Biochemist: The target is a secretion system C-terminal sorting domain-containing protein from Bacteroidota: MDYKLNNYPNPFNESTVIEATIPENTSGEIIITDVTGKQVQRVVLSTSKNKVELQGNELGYGIFFYSLYINGEYIQTKKLIRIQ

The starting antibody, numbered sequentially along each chain, is: VH: DVQLQESGPSLVKPSQTLSLTCSVTGDSISRNHQSWIRKFPGNRLEYMGYVSARGRTKYNPSLKSRISITRDTSKNQYYLDLNSVTTEDTATYYCANPHGIYWGQGTLVTVSA VL: DIVLTQSPATLSVTPGNSVSLSCRASQSVGDSLHWYQQKSHESPRLLIKFEDVKMSGIPSRFSGSGSGTDFTLSINSVETEDFGMYFCQQQEFKPHTFGGGTKLEIK

Backbone model:
């Protein structure tokens, strides 16, 4: 299945929207990590709330990785870029 | 700092189960998925599988019912069991995080009669 | 499984010269192509994630490029500490797969 994990805009400064197609009767979770591998944010998605706005001021500048989990199963990782 | 370290026997007989432990310090294994990777003689790397942040597993189909990855979050450890080994399972075994940033030092396991 | 073909298998170079290492995927992996270095008796070290993102602490002489099926790791002015094995890895499709490696050795 293609979960269509993405964020827009990317790069961003003030905010970006993370979205994915979340299958019915499942829960979605996004874990955001920095380039050292440390978790810096966690976001929850669902079928009805498949887009979540991430505020840039909760992150530093640079490159982050975000990983989608569906019902606890790892699905996919993508990069997230915050610039000044 | 996050550190990973493999432990277990260096010699296993054919048909037995290879069992390894990955001990993690500096982060909780409940925050990200944790992986096992092996390097065969001749420098071929194989991704064996992972246990997810919530305890779910996914295995390389090439290993099918032979592989089991488990964890103990109270000890911050995760484990590899590989059943019915042959000499073709001789390799250096690594534990690693999924982003590839932290690796254990690796442990050579030889499968020999 | 996605096959990653690395070429050349061995690359001999005099320190100070520049080199390019190739990784070709059997089908498009988007930008989900990562590069590792492994020196003798060491664990793999992630150099570049997502084709061109250099990890923290990686020297500026390393860079990555490419997309889809064709990827390149470039080392500008090779230093003696750079000799060893280089692997590409894809994470677009499960199982995640590695290339066969390129050995970078002193000429």
């Amino acid at each position: 299945m293609d979960y269509k994990l993405n964020n827009y805009p990317n790069p961003f400064n003030e905010s970006t929207v993370i979205e994915a197609t979340i299958p019915e009767n499942t829960s979605g979770e996004i874990i955001i990590t920095d380039v050292t591998g440390k978790q810096v944010q966690r976001v929850v998605l669902s079928t009805s709330k498949n887009k979540v706005e991430l505020q840039g001021n909760e992150l530093g500048y640079g490159i982050f990785f975000y990983s989608l989990y569906i019902n606890g199963e790892y699905i996919q990782t993508k990069k997230l870029i915050r610039i000044q | 700092d996050v550190q990973l370290q493999e432990s277990g026997p260096s010699l296993v007989k054919p048909s037995q189960t290879l069992s390894l432990t990955c001990s993690v310090t500096g982060d909780s294994i409940s925050r990200n998925h944790q992986s096992w990777i092996r390097k065969f003689p001749g420098n071929r790397l194989e991704y064996m599988g992972y246990v997810s942040a919530r305890g779910r597993t996914k295995y390389n189909p090439s290993l099918k019912s032979r592989i089991s990855i488990t964890r103990d979050t109270s000890k911050n450890q995760y484990y590899l069991d590989l059943n019915s080994v042959t000499t073709e399972d001789t390799a250096t075994y690594y534990c690693a995080n999924p982003h590839g940033i932290y690796w254990g030092q690796g442990t050579l396991v030889t499968v020999s009669a | 499984d996605i096959v990653l073909t690395q070429s050349p298998a061995t690359l001999s170079v005099t320190p100070g010269n520049s080199v390019s290492l190739s990784c070709r995927a059997s089908q498009s992996v988007g930008d989900s192509l990562h590069w590792y270095q492994q020196k003798s008796h060491e664990s793999p070290r992630l150099l570049i994630k997502f084709e061109d993102v250099k990890m923290s602490g990686i020297p500026s002489r390393f860079s990555g490029s490419g997309s889809g099926t064709d990827f390149t790791l470039s080392i500008n002015s090779v230093e003696t500490e750079d000799f060893g094995m280089y692997f590409c890895q894809q994470q677009e499709f499960k199982p995640h797969t590695f290339g066969g490696g390129t050995k970078l050795e002193i000429k």

Structural biologist: All structures and binding outcomes here are model predictions, not measurements.

Biochemist: Take VH S52->N / VL F50->Y / VL D52->L. S52 hydrogen-bonds to the backbone of target G72, F50 rests on target F65, T77, K78 and K79, and D52 forms a salt bridge with K79. What happens?

Structural biologist: This mutant is predicted to bind far worse. The model cannot place it reliably, so no one mutation can be blamed.

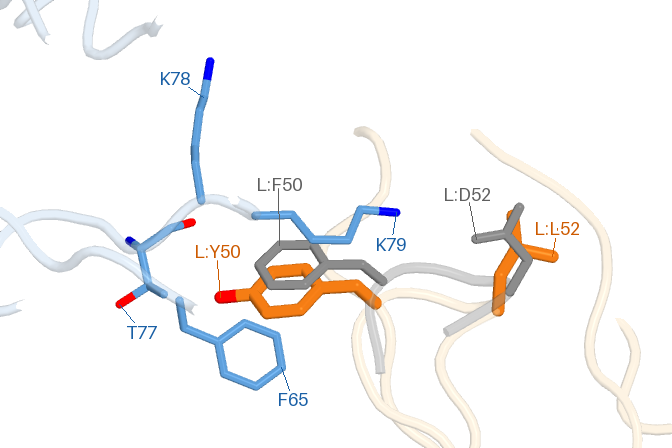
VL F50->Y / D52->L near target F65, T77, K78 and K79, with old side chains gray, new ones orange and target residues blue. These views use one predicted model apiece and draw its polar contacts as dashes; the text counts only contacts that most of the models share.

Biochemist: And VH S52->T alone, at that G72 hydrogen bond?

Structural biologist: It is predicted to bind better and becomes the template. Threonine keeps the bond, and its extra methyl probably explains the added packing against target G72 and Y74.

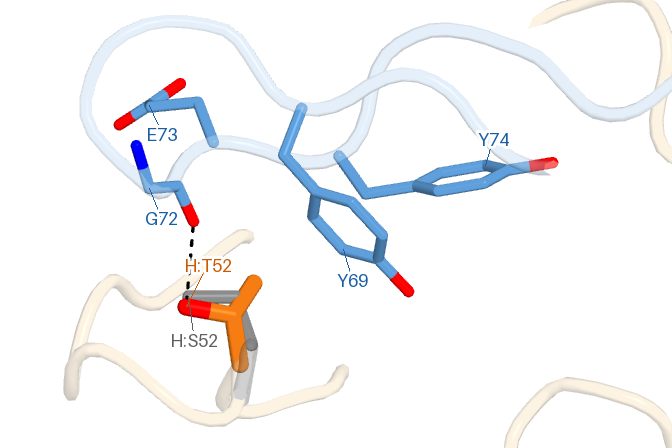
VH S52->T beside target Y69, G72, E73 and Y74.

Biochemist: VH N32 has no stable contact with the target. What about N32->R?

Structural biologist: Binding is less likely, by the model. Arginine reaches the backbone of target G37, but VH R56 stops packing on target E73, which may outweigh the gain.

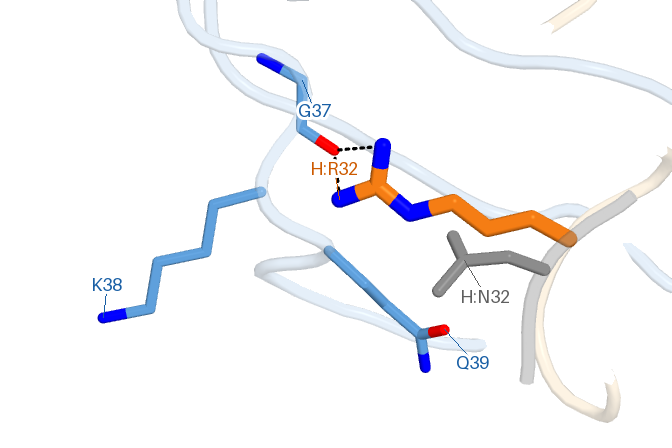
VH N32->R near target G37, K38 and Q39.

Biochemist: How does VL D31->S / M55->F / S56->W fare? D31 grazes target K79, M55 lies against target V35 and F65, and S56 brushes V35 and T36.

Structural biologist: The prediction is far worse binding, with no trustworthy placement. Two larger rings might crowd the V35 loop, but that is a guess.

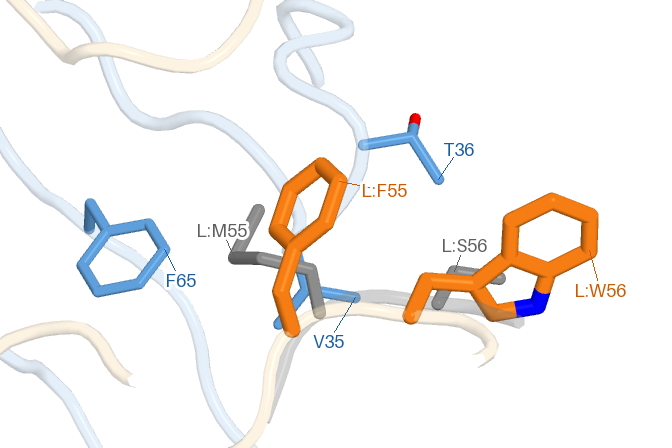
VL M55->F / S56->W near target V35, T36 and F65.

Biochemist: Suppose only that light contact with target K79 changes, through VL D31->Q.

Structural biologist: That is predicted to bind worse. Glutamine makes no lasting contact, which suggests that aspartate's negative charge helps even at a distance.

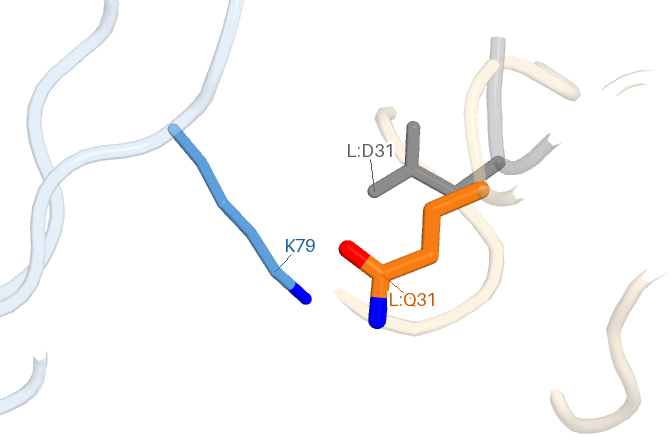
VL D31->Q near target K79.

Biochemist: Consider VH Y50->F / VL V53->I / VL K94->Y. Y50 sits against target Y74, V53 against target I63 and F65, and K94 hydrogen-bonds to Y74's backbone.

Structural biologist: By the model, it is far less likely to bind. Its position is too uncertain for contacts to explain why.

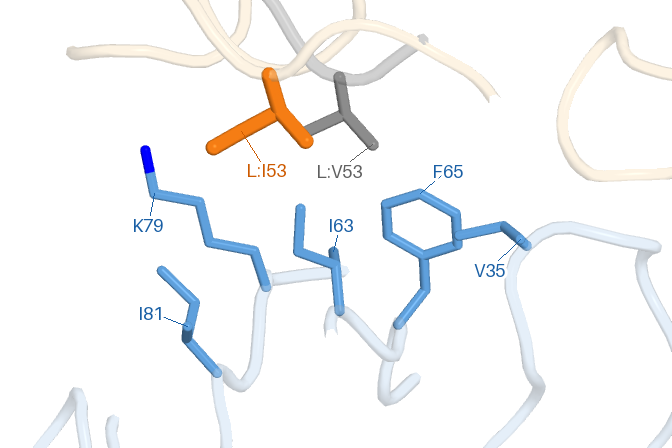
VL V53->I among target V35, I63, F65, K79 and I81.

Biochemist: What of VH R54->F / VH H99->F / VL M55->L? R54 pairs with target E29 and touches G72, but lies near the target's positive R42. H99 skims target T33, S67 and T77, while M55 meets V35 and F65.

Structural biologist: Predicted binding is far better, making this the template. F54 covers target E29, I31, Y69 and G72, F99 meets Y74, and L55 keeps V35. VH R56 gains a salt bridge to target E73 and VL K49 bonds to V35's backbone, although VH Y102 loses its bond to T36. Burying nonpolar surface and removing the repulsion from R42 plausibly help, but the mutations share the credit.

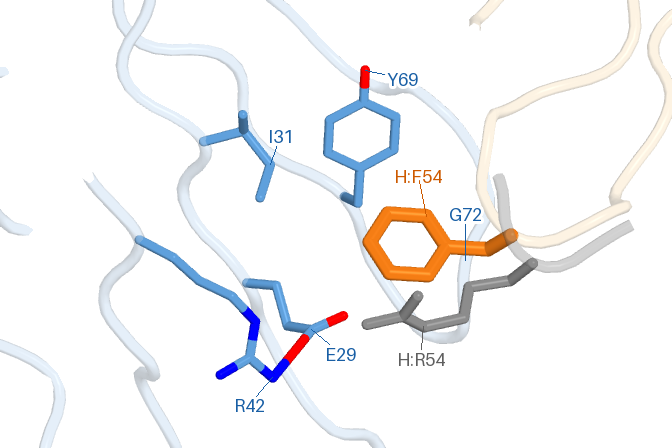
VH R54->F beside target E29, I31, R42, Y69 and G72.

Biochemist: Now take VH N32->R / H33->D / A53->L. H33 leans on target Y74, while the other two have no consistent contact.

Structural biologist: The model makes this more likely to bind, and all three carry forward. R32 hydrogen-bonds to the backbone of target T36 and G37, D33 bonds to Y69, and L53 lies against I31 and Y69. VH F54 also reaches target R42. Since R32 alone hurt earlier, either its new surroundings suit it or the other mutations compensate.

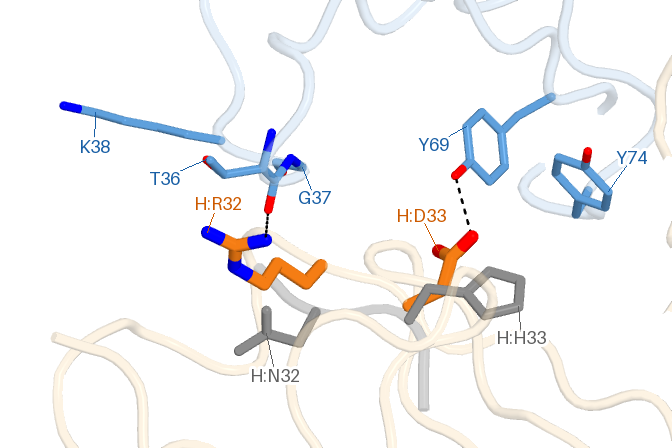
VH H33->D / N32->R near target T36, G37, K38, Y69 and Y74.

Biochemist: VL D52 has its salt bridge to target K79. What does D52->E do?

Structural biologist: Predicted binding is about the same, so the template stays. The bridge survives, suggesting that either acid's length will do.

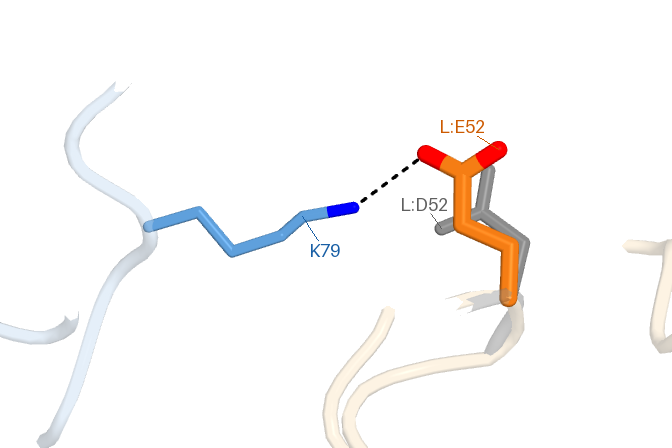
VL D52->E beside target K79.

Biochemist: And VL F50->N / D52->V / Q91->M? F50 contacts target F65, T77 and K79, D52 pairs with K79, and Q91 grazes target Y74.

Structural biologist: It is predicted to bind worse. N50 loses T77, V52 hardly reaches K79, and M91 has no stable partner. VL K49 also lets go of target V35. Losing both the ring and the salt bridge probably contributes.

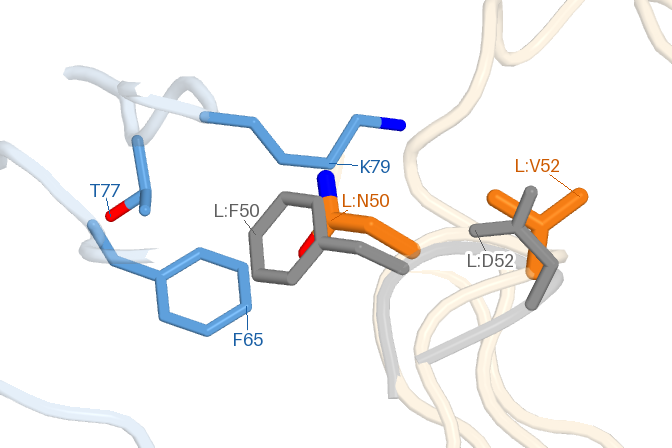
VL F50->N / D52->V near target F65, T77 and K79.

Biochemist: VL E51 only just reaches target K79. How about E51->A?

Structural biologist: The likelihood of binding is essentially unchanged, by the model, and the template keeps E51. Alanine makes no regular contact, so this acid seems dispensable.

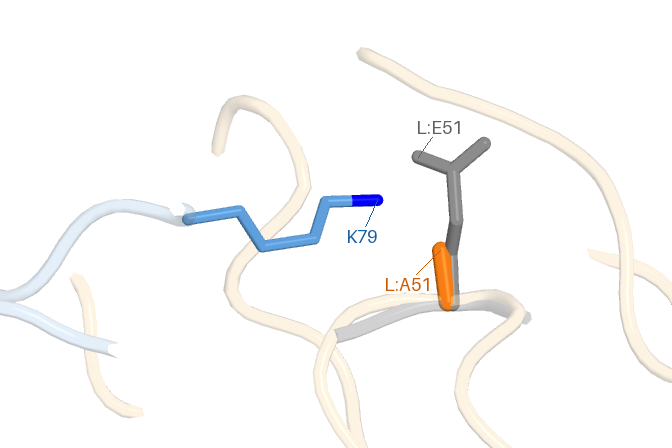
VL E51->A near target K79.

Biochemist: What about VL V53->I on its own? Valine currently touches target V35, I63 and F65.

Structural biologist: It is predicted to bind about as well, and valine stays. Isoleucine keeps I63 and F65 and trades V35 for K79, apparently an even exchange.

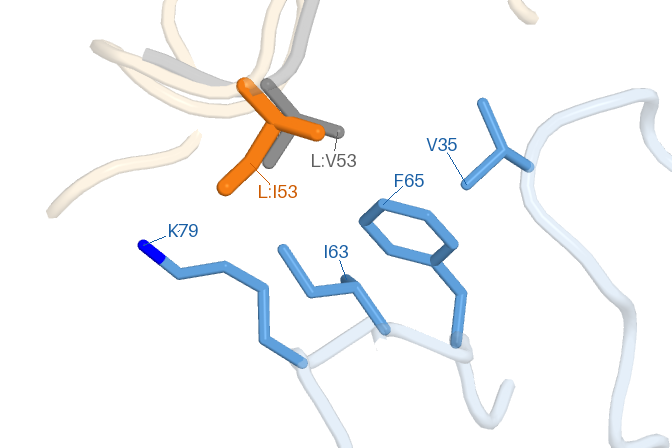
VL V53->I beside target V35, I63, F65 and K79.

Biochemist: Consider VH T52->G / VH F99->W / VL K49->L. T52 bonds to target G72 and touches Y69 and Y74. F99 meets Y74, and K49 bonds to V35's backbone while resting on V35 and F65.

Structural biologist: Binding becomes far less likely, by the model. G52 loses its contacts, W99 moves to target F65 and T77, and L49 retains only F65. VL V53 and L55 lose V35 too. VL K94 gains a salt bridge to target E73, but that seems too little against so many losses.

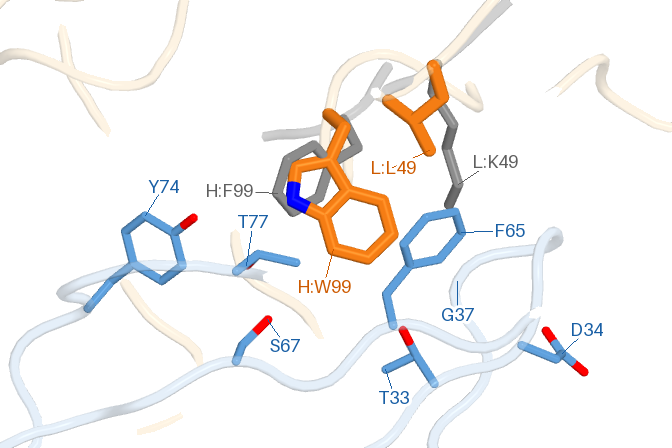
VH F99->W / VL K49->L near target T33, D34, G37, F65, S67, Y74 and T77.

Biochemist: How does VH L53->F / VH I101->L / VL L55->W do? The old residues lie against target I31 and Y69, T36, and V35, respectively.

Structural biologist: Worse binding is predicted. F53 keeps its partners and W55 adds T36, but L101 only skims T36 and G37. VH R32 loses its T36 bond, VH F54 loses I31, and VL V53 loses V35. The larger rings may displace their neighbours.

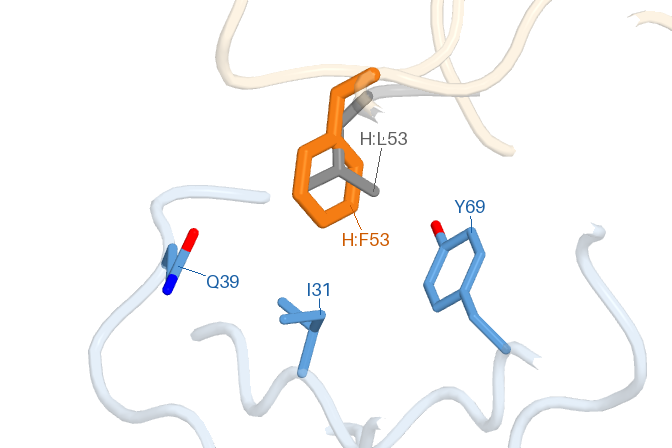
VH L53->F beside target I31, Q39 and Y69.

Biochemist: And VH L53->K / VH F99->M / VL E51->T? L53 covers target I31 and Y69, F99 meets Y74, and E51 brushes K79.

Structural biologist: This mutant is predicted to bind far worse. K53 bonds to target Q39 but leaves Y69, M99 swaps Y74 for F65, and T51 has no steady partner. VH F54 loses I31 and R42. Because E51->A was neutral, I suspect the VH mutations.

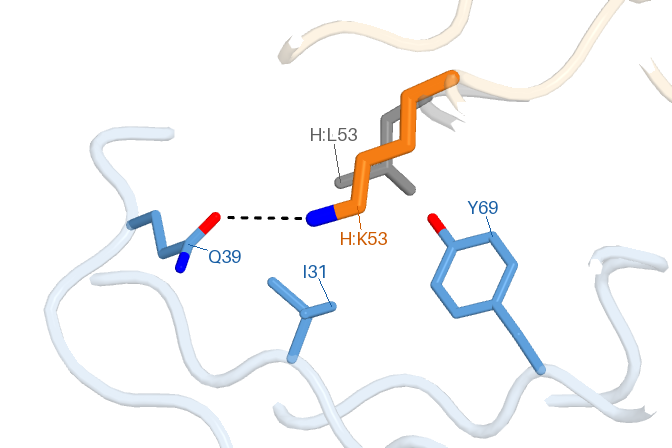
VH L53->K beside target I31, Q39 and Y69.

Biochemist: Take VH T52->N / VH F99->L / VL L55->R. T52 engages target Y69, G72 and Y74, F99 touches Y74, and L55 touches V35.

Structural biologist: The model rates it far less likely to bind. N52 keeps Y69 and the G72 bond, but neither it nor L99 holds Y74. R55 finds no stable partner, and VH L53 and F54 both lose target I31. Weakened nonpolar packing is the likely cost.

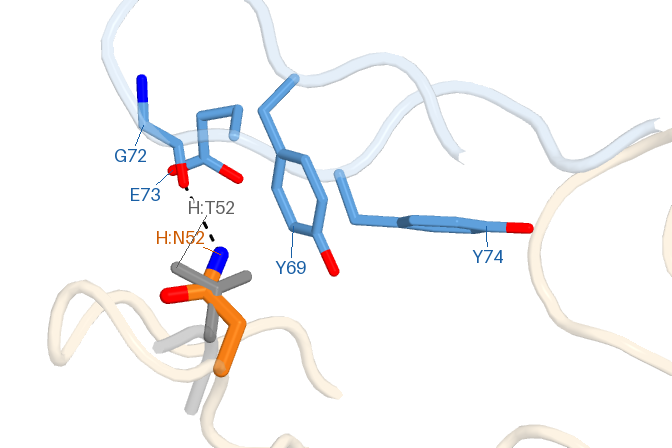
VH T52->N beside target Y69, G72, E73 and Y74.

Biochemist: What about VH D33->Y / VL K49->V / VL F50->Y? D33 bonds to target Y69. K49 holds target V35 and F65, and F50 lies on F65, T77 and K79, its backbone bonding to K79.

Structural biologist: Here the prediction is far worse binding. Y33 touches Y74 instead of Y69, V49 keeps only F65, and Y50 retains its packing without the backbone bond. Each position gives up a hydrogen bond, which may explain the drop.

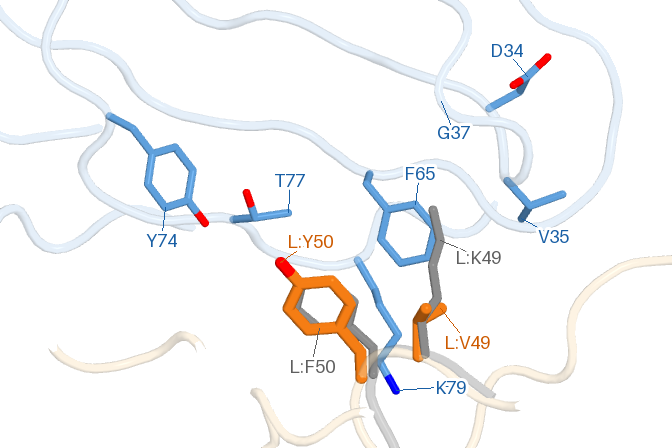
VL F50->Y / K49->V near target D34, V35, G37, F65, Y74, T77 and K79.

Biochemist: And VH R32->N / VH P98->L / VL H96->Y? R32 bonds to the backbone of target T36 and G37, P98 has no regular contact, and H96 grazes target Y74.

Structural biologist: It is predicted to bind worse. N32 lets go of the loop, Y96 still only grazes Y74, and L98 meets Y74 while VL K94 stops packing there. R32 may be useful in this template, though the mutant does not isolate it.

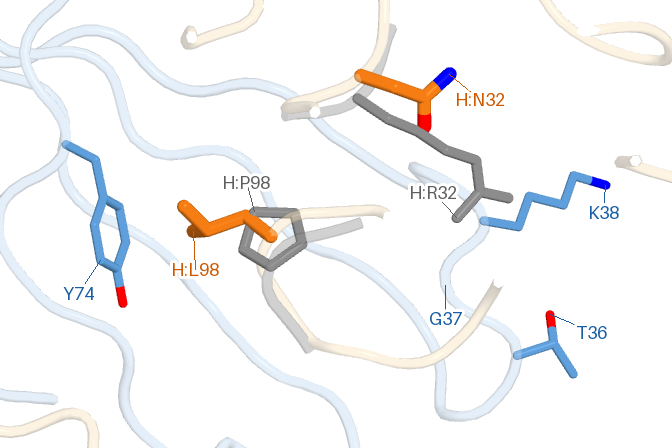
VH R32->N / P98->L near target T36, G37, K38 and Y74.

Biochemist: Which design is best overall?

Structural biologist: The template carrying VH N32->R / H33->D / S52->T / A53->L / R54->F / H99->F and VL M55->L. It has a confidently modelled interface and is predicted to bind far better than the start: VH: DVQLQESGPSLVKPSQTLSLTCSVTGDSISRRDQSWIRKFPGNRLEYMGYVTLFGRTKYNPSLKSRISITRDTSKNQYYLDLNSVTTEDTATYYCANPFGIYWGQGTLVTVSA VL: DIVLTQSPATLSVTPGNSVSLSCRASQSVGDSLHWYQQKSHESPRLLIKFEDVKLSGIPSRFSGSGSGTDFTLSINSVETEDFGMYFCQQQEFKPHTFGGGTKLEIK

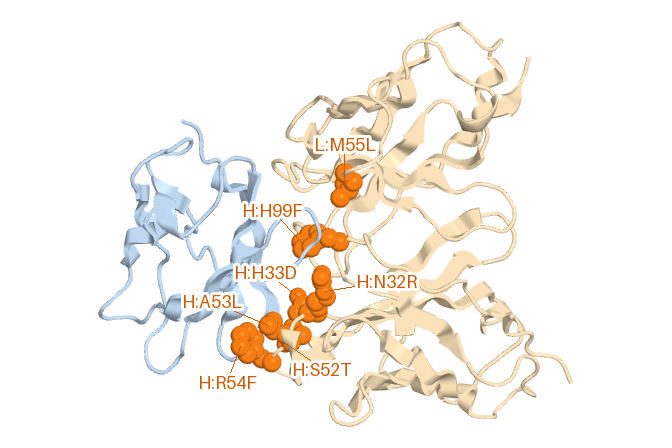
The whole final complex, with the target pale blue, the binder pale orange and side chains that differ from the start as orange spheres.

Biochemist: So what does this target want from a binder?

Structural biologist: The predictions favor nonpolar cover over target I31, Y69 and Y74, supplied by VH L53, F54, F99 and Y50. They favor threonine at VH 52, which packs while bonding to target G72. Polar partners surround this patch: VH D33 for target Y69, VH R56 and K58 for E73, and VL K94 for Y74's backbone.

The target's V35 to G37 loop takes backbone hydrogen bonds from VL K49 and VH R32, with packing from VL L55 and VH I101. Around target F65 and K79, the predictions favor phenylalanine at VL 50, valine or isoleucine at VL 53, aspartate at VL 31 and either acid at VL 52.

They disfavor removing those two acids, making VL 49 nonpolar, replacing VH F99, or putting large rings or positive charges at VH 53 and VL 55. Most of these preferences come from combined mutations; only VH T52 is shown to improve predicted binding on its own.